Our target was a bacterial protein with a PTS EIIB type-3 domain, a component of the phosphotransferase system that couples sugar uptake to phosphorylation. Its binding site was a patch of helices and adjoining loops, and facing it were two helices of a 74-residue minibinder.

This was the target sequence: MEIKITLVCAGGMSTSILVQKMQKAATQFYPNDTIRIVASAESKFKKLADETDILLLGPQVMYMKKKIEEQYADKGFPIVVINSVDYGMINGEKILNEAIHLVRK

And this was the starting binder: SNKTAEQKRNIRIQFRLVLREARIVRERYRREGDEREGRLHERADRDFAQAFFRLVNGDPELLAELRRMYRDYQ

A model of the two together, with the target as the first chain:
Amino acid sequence: MEIKITLVCAGGMSTSILVQKMQKAATQFYPNDTIRIVASAESKFKKLADETDILLLGPQVMYMKKKIEEQYADKGFPIVVINSVDYGMINGEKILNEAIHLVRK
Amino acid sequence: SNKTAEQKRNIRIQFRLVLREARIVRERYRREGDEREGRLHERADRDFAQAFFRLVNGDPELLAELRRMYRDYQ
Repeated sequence: MEIKITLVCAGGMSTSILVQKMQKAATQFYPNDTIRIVASAESKFKKLADETDILLLGPQVMYMKKKIEEQYADKGFPIVVINSVDYGMINGEKILNEAIHLVRK
Repeated sequence: SNKTAEQKRNIRIQFRLVLREARIVRERYRREGDEREGRLHERADRDFAQAFFRLVNGDPELLAELRRMYRDYQ
């Protein structure tokens, strides 16, 4: 099964570190799925919206959630803010599992 | 709470990185005069910091370190 996860942040290494951990967990625990994980700036997300099954927002951009929900209301993918604790502990496996559960629901 | 040395290191790294990234965004809003987005961003920064302070409340040295980082960011 192919699942396309987009992370939107303000930019920077904090999101790249998390994506690395999530990709490692995807390879380890979902070897029979094609899981594509990409990070994007909010300003560039419009080009990725049709290639997104779930949108994860970093805590540094959670203030944008309502605007993004309104802007992409007709796309149908879930939009979820990453828990600040999970982000701070770089809990890529937990974040990935929760994202996949929401897509498969 | 019982956190490993690795968990504490990750908390420091992520908190510092998020605050550095937040400073860049804050300066952009100030330069552009976008007061509403700036206030929403400030609230998100404060809520993020408070969540981390709670996360490390059982470790006084780490809590003090994170509070210093946030104070310096402000």

Each mutant carried one replacement in the binder and was compared with the parent, meaning the best design up to that point. All the structures and binding changes you will meet were predicted by computer, and none was measured at the bench.

We began with A44K, on the binder's second helix, where Ala44 just grazed the target's Met62 and Tyr63. Computed binding went down sharply. The mutant had no reliable bound pose, probably because a long, charged lysine could not fit so close to the target.

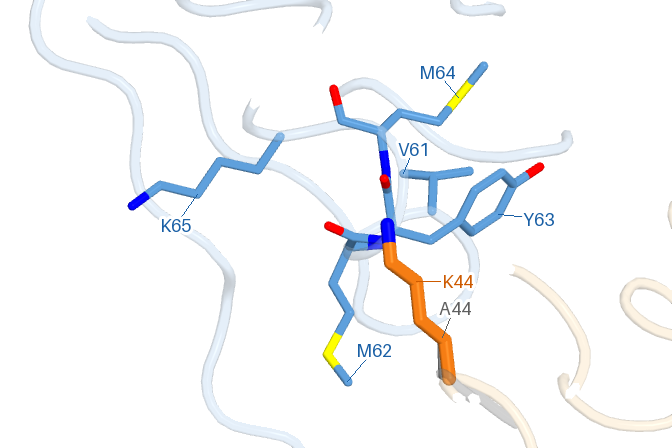
A44K is laid onto the parent's pose, with the old side chain gray, the new one orange and target residues Val61 through Lys65 blue. In every panel, a dashed line is a polar contact in that particular model; only those that persist from model to model count as bonds in the text.

Next door, D45V replaced an aspartate that had no lasting contact with the target. Computed binding went up, and this mutant became the parent. Valine made no lasting contact either, so direct contacts did not explain the gain.

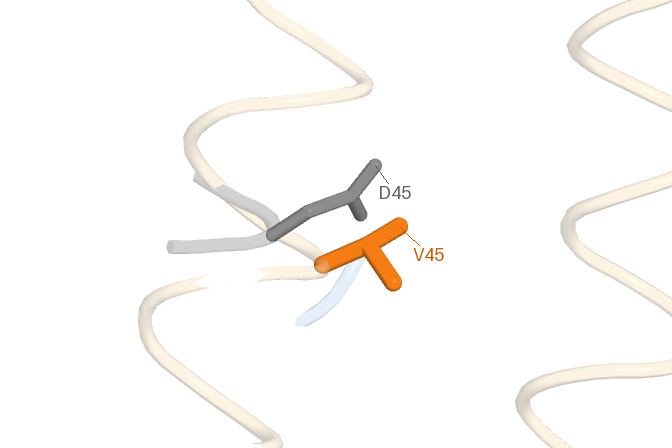
D45V is shown with no target residue near enough to draw.

Farther along that helix, A51G changed an alanine that brushed the target's Ser84. Here computed binding went down. Glycine had no steady contact, and the binder's Gln14 lost its hydrogen bond to the backbone of target Ser14. The flexibility of glycine may have loosened the helix.

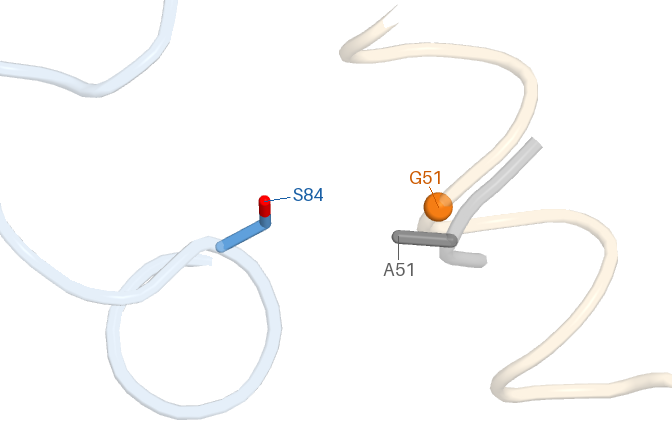
A51G appears beside the target's Ser84.

With L40F we turned to a second-helix leucine that rested against the target's Tyr63. Computed binding went down a long way, and no convincing complex emerged. Although both side chains are hydrophobic, the larger, rigid ring was perhaps a poor fit.

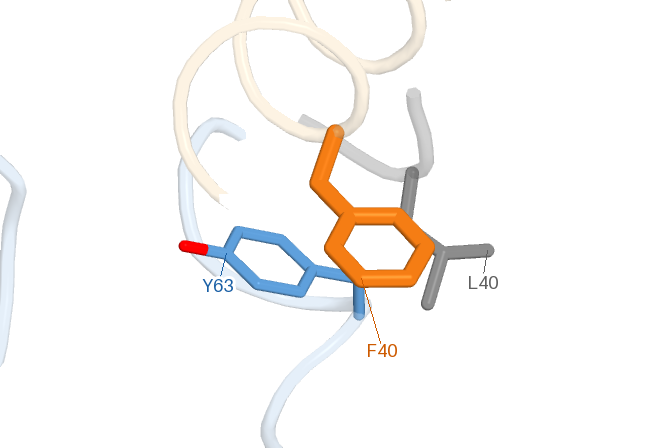
L40F is drawn with the target's Tyr63.

Over on the first helix, N10S replaced an asparagine lying against the target's Ile90. This sent computed binding steeply down and left the binder's placement uncertain. Serine was possibly too short to preserve that contact.

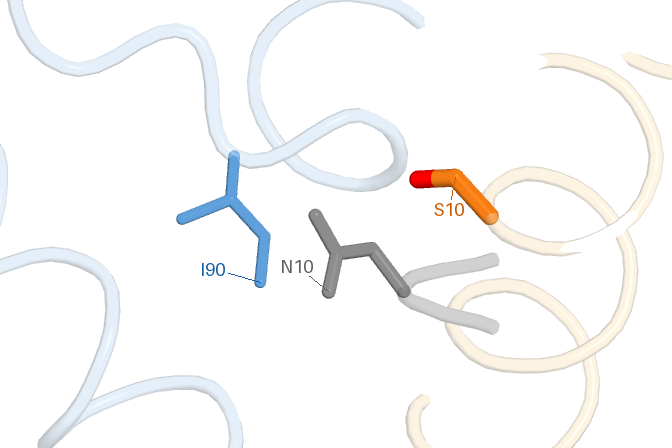
N10S is seen next to the target's Ile90.

Back on the second helix, H41L changed another side chain that leaned on the target's Tyr63. Computed binding went down. Leucine still met the tyrosine, but the binder's Phe48 lost touch with target Ser84, suggesting that the helix sat differently without histidine.

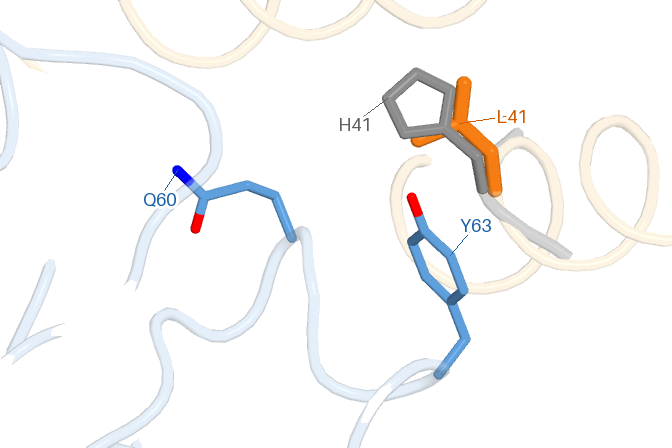
H41L is shown with the target's Gln60 and Tyr63.

Then came I11Q, at a first-helix isoleucine nestled against the target's Met89. Computed binding went far down. Glutamine kept that contact, but the binder's Gln7 and Asn10 came away from target Met89 and Ile90, respectively. A polar amide seemed a poor anchor on this hydrophobic patch.

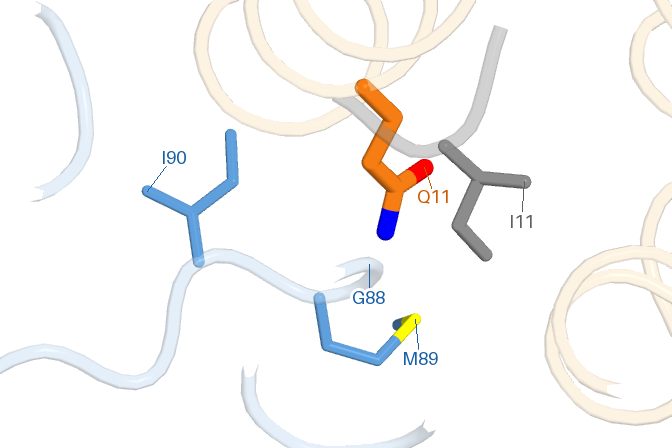
I11Q faces the target's Gly88, Met89 and Ile90.

In the middle of the first helix, V18L lengthened a valine that touched the target's Tyr87. The replacement brought computed binding down. Leucine reached target Ser14 and Gln60 as well as Tyr87, while the binder's Ala44 lost its contact with Gln60. The extra reach may have come at the expense of the neighboring helix's fit.

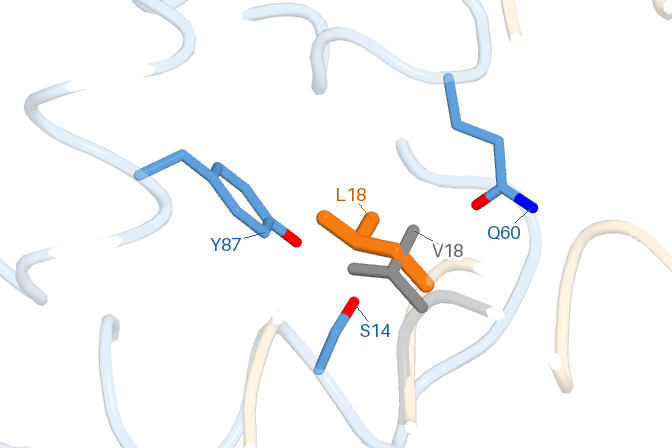
V18L sits among the target's Ser14, Gln60 and Tyr87.

Later in the same helix, Y29L removed a tyrosine that was hydrogen-bonded to the target's Tyr63. Computed binding went down by a wide margin. Leucine lay against Tyr63 but could not make that bond. The binder's Val25 and Arg28 picked up contacts with Tyr63, the latter a hydrogen bond, and Ala44 met target Met62. However, the binder's Gln7 and Asn10 lost their packing, and Gln14 lost its bond to the target's Ser14 backbone, as though the binder had rocked toward one end of the site.

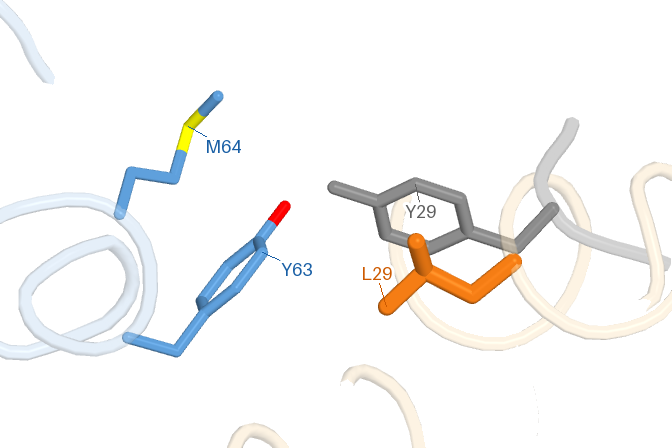
Y29L is drawn near the target's Tyr63 and Met64.

I11N returned to the binder's Ile11, the partner of target Met89. Down went computed binding, and heavily, with no dependable pose. As with glutamine, the likely cost was the loss of a hydrophobic side chain.

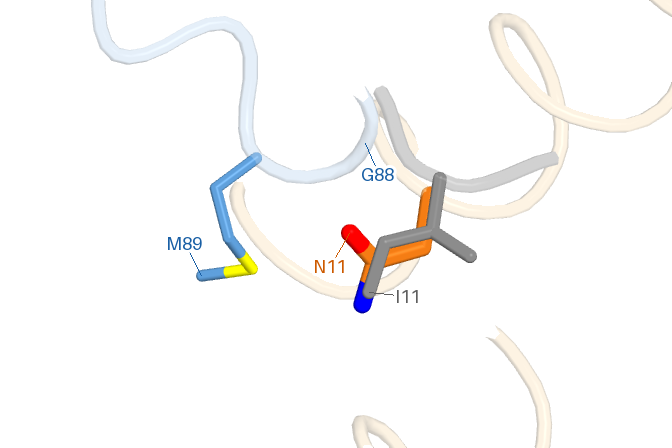
I11N appears with the target's Gly88 and Met89.

L17A trimmed a first-helix leucine that lay across the target's Met13 and Ser14. Computed binding was essentially unchanged, and the parent was kept. Alanine only skimmed Ser14, so the leucine's contacts apparently added little overall.

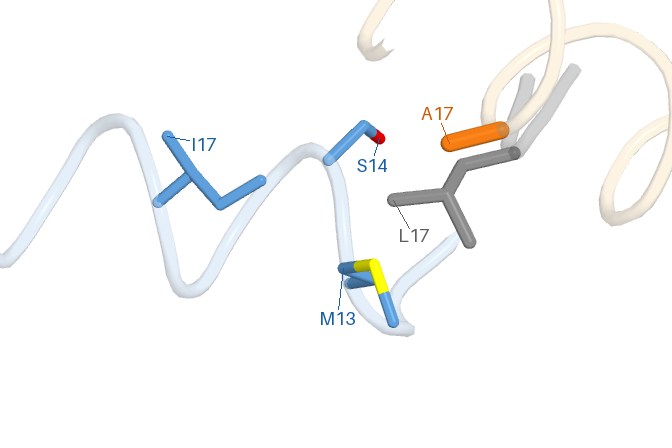
L17A is shown beside the target's Met13, Ser14 and Ile17.

A44F revisited the binder's Ala44, which in this parent sat against the target's Gln60. Computed binding went down drastically, and the binder could not be placed with confidence. Since lysine and phenylalanine fared alike despite their different chemistry, size was the probable problem.

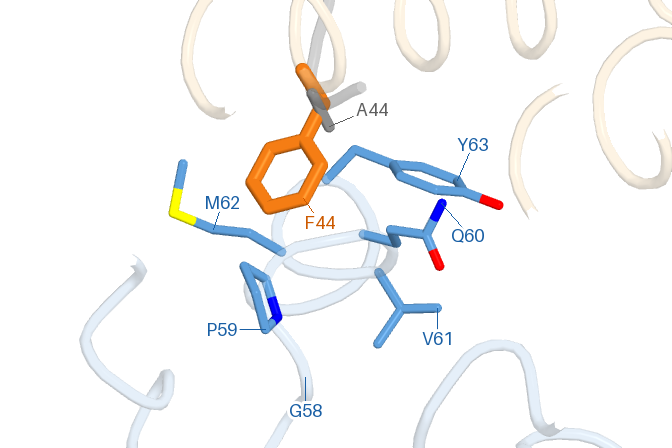
A44F is seen against target residues Gly58 through Tyr63.

H41T put threonine in place of the binder histidine that contacted target Tyr63. Computed binding went a long way down, with no well-defined complex. Neither leucine nor threonine reproduced histidine's flat, polar ring, and threonine's weaker preference for helices may have added to the cost.

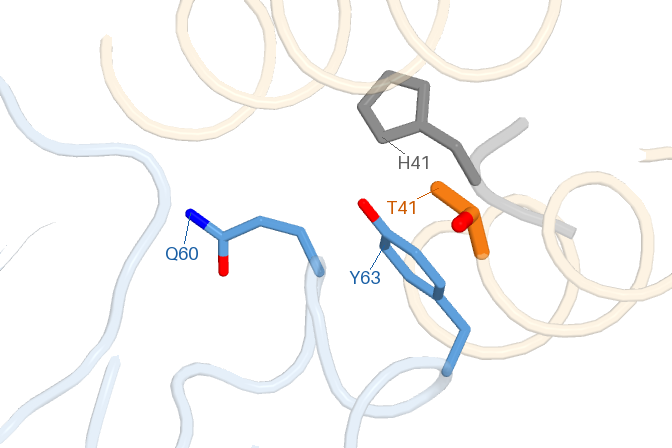
H41T lies near the target's Gln60 and Tyr63.

E21K reversed a charge on the first helix. The binder's Glu21 touched target Gly11 and formed hydrogen bonds to the backbone of Met13 and Ser14 and to the Ser14 side chain. Computed binding went down severely, and no trustworthy pose remained. Backbone NH groups at the start of a helix welcome a carboxylate, and lysine presumably could not fill that role.

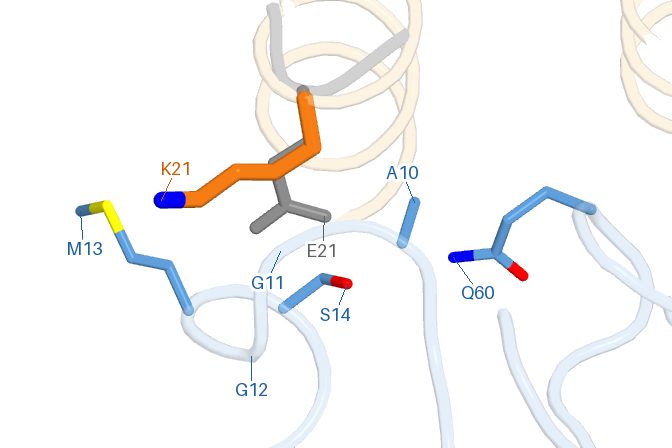
E21K is laid onto the parent's pose, beside target residues Ala10 through Ser14 and Gln60.

On the second helix, E37V changed a glutamate at the fringe of the target's Tyr63. This took computed binding down. Valine's contact was similarly faint, but the binder's Tyr29 lost its hydrogen bond to Tyr63, which may account for the decline.

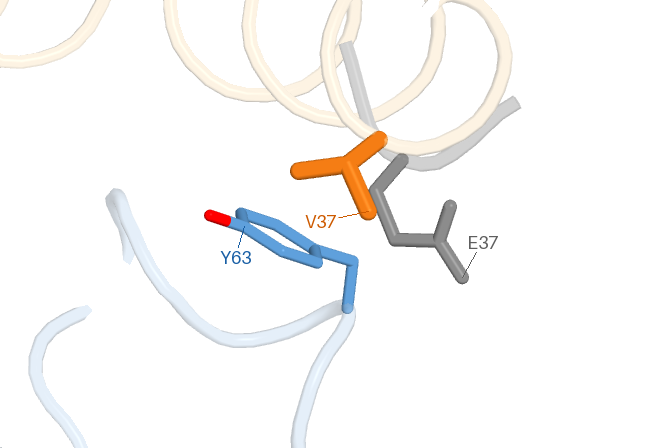
E37V is pictured with the target's Tyr63.

In the loop near the binder's amino terminus, K3L replaced a lysine with no regular partner on the target. Computed binding went up, so the new parent carried K3L along with D45V. Leucine lightly touched target Met89, while the binder's Phe48 gained contact with target Gly88, and Phe52 with Met89. A nonpolar neighbor may have helped this end of the interface settle.

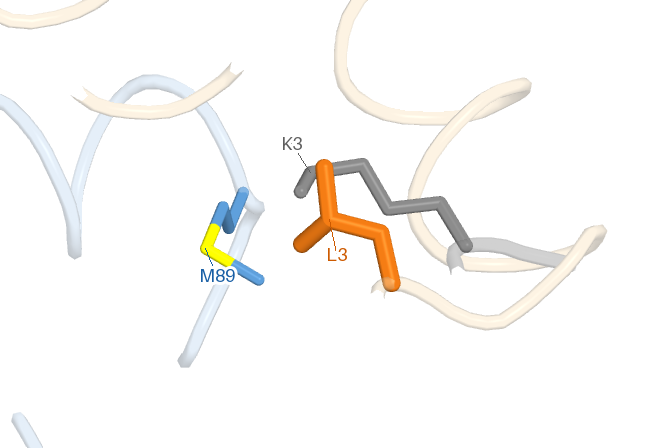
K3L is shown near the target's Met89.

F52I changed a second-helix phenylalanine that covered the target's Ser84, Val85, Gly88 and Met89. Computed binding went up strongly, and the replacement was kept. Isoleucine only brushed Ser84, Val85 and Gly88, but the binder's Gln14 and Phe48 now pressed against target Tyr87, and Ala44 against Tyr63. The smaller side chain plausibly let the surrounding residues seat more closely.

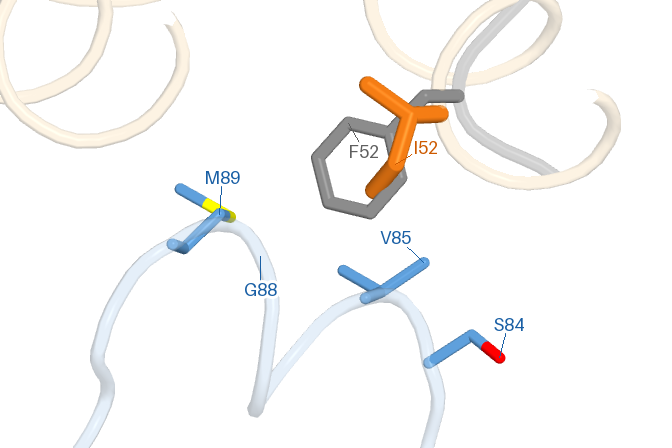
F52I is drawn with the target's Ser84, Val85, Gly88 and Met89.

That mutant, combining K3L, D45V and F52I, was the best of the series, with a confidently modelled interface and computed binding far above the start.

Its sequence was: SNLTAEQKRNIRIQFRLVLREARIVRERYRREGDEREGRLHERAVRDFAQAIFRLVNGDPELLAELRRMYRDYQ

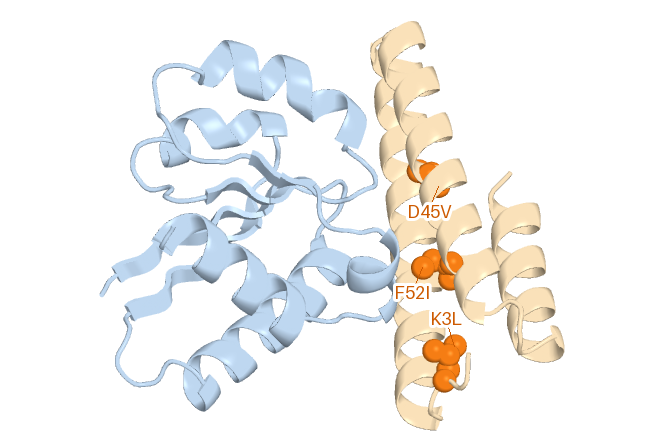
The whole final complex shows the target in pale blue and the binder in pale orange, with the K3L, D45V and F52I side chains as orange spheres.

So what did this target want from a binder? On the first helix, the predictions favored Asn10 and hydrophobic Ile11 against target Ile90 and Met89, compact Val18 by Tyr87, the Glu21 carboxylate at the Met13 and Ser14 backbone, and Tyr29 hydrogen-bonded to Tyr63. On the second, they favored Leu40 and His41 around target Tyr63, Glu37 nearby, and alanine at positions 44 and 51. The binder's Gln7, Gln14, Phe48 and Leu55 also carried the modelled interface but were never varied, while position 17 tolerated alanine.

The predictions also preferred the binder's aliphatic Leu3, Val45 and Ile52, although these touched the target little or not at all. They argued against bulk at position 44, larger side chains at 18 and 40, polar amides at 11, a positive charge at 21 and glycine at 51. A side chain with more contacts was not necessarily better for computed binding, so each replacement had to be judged across the whole interface.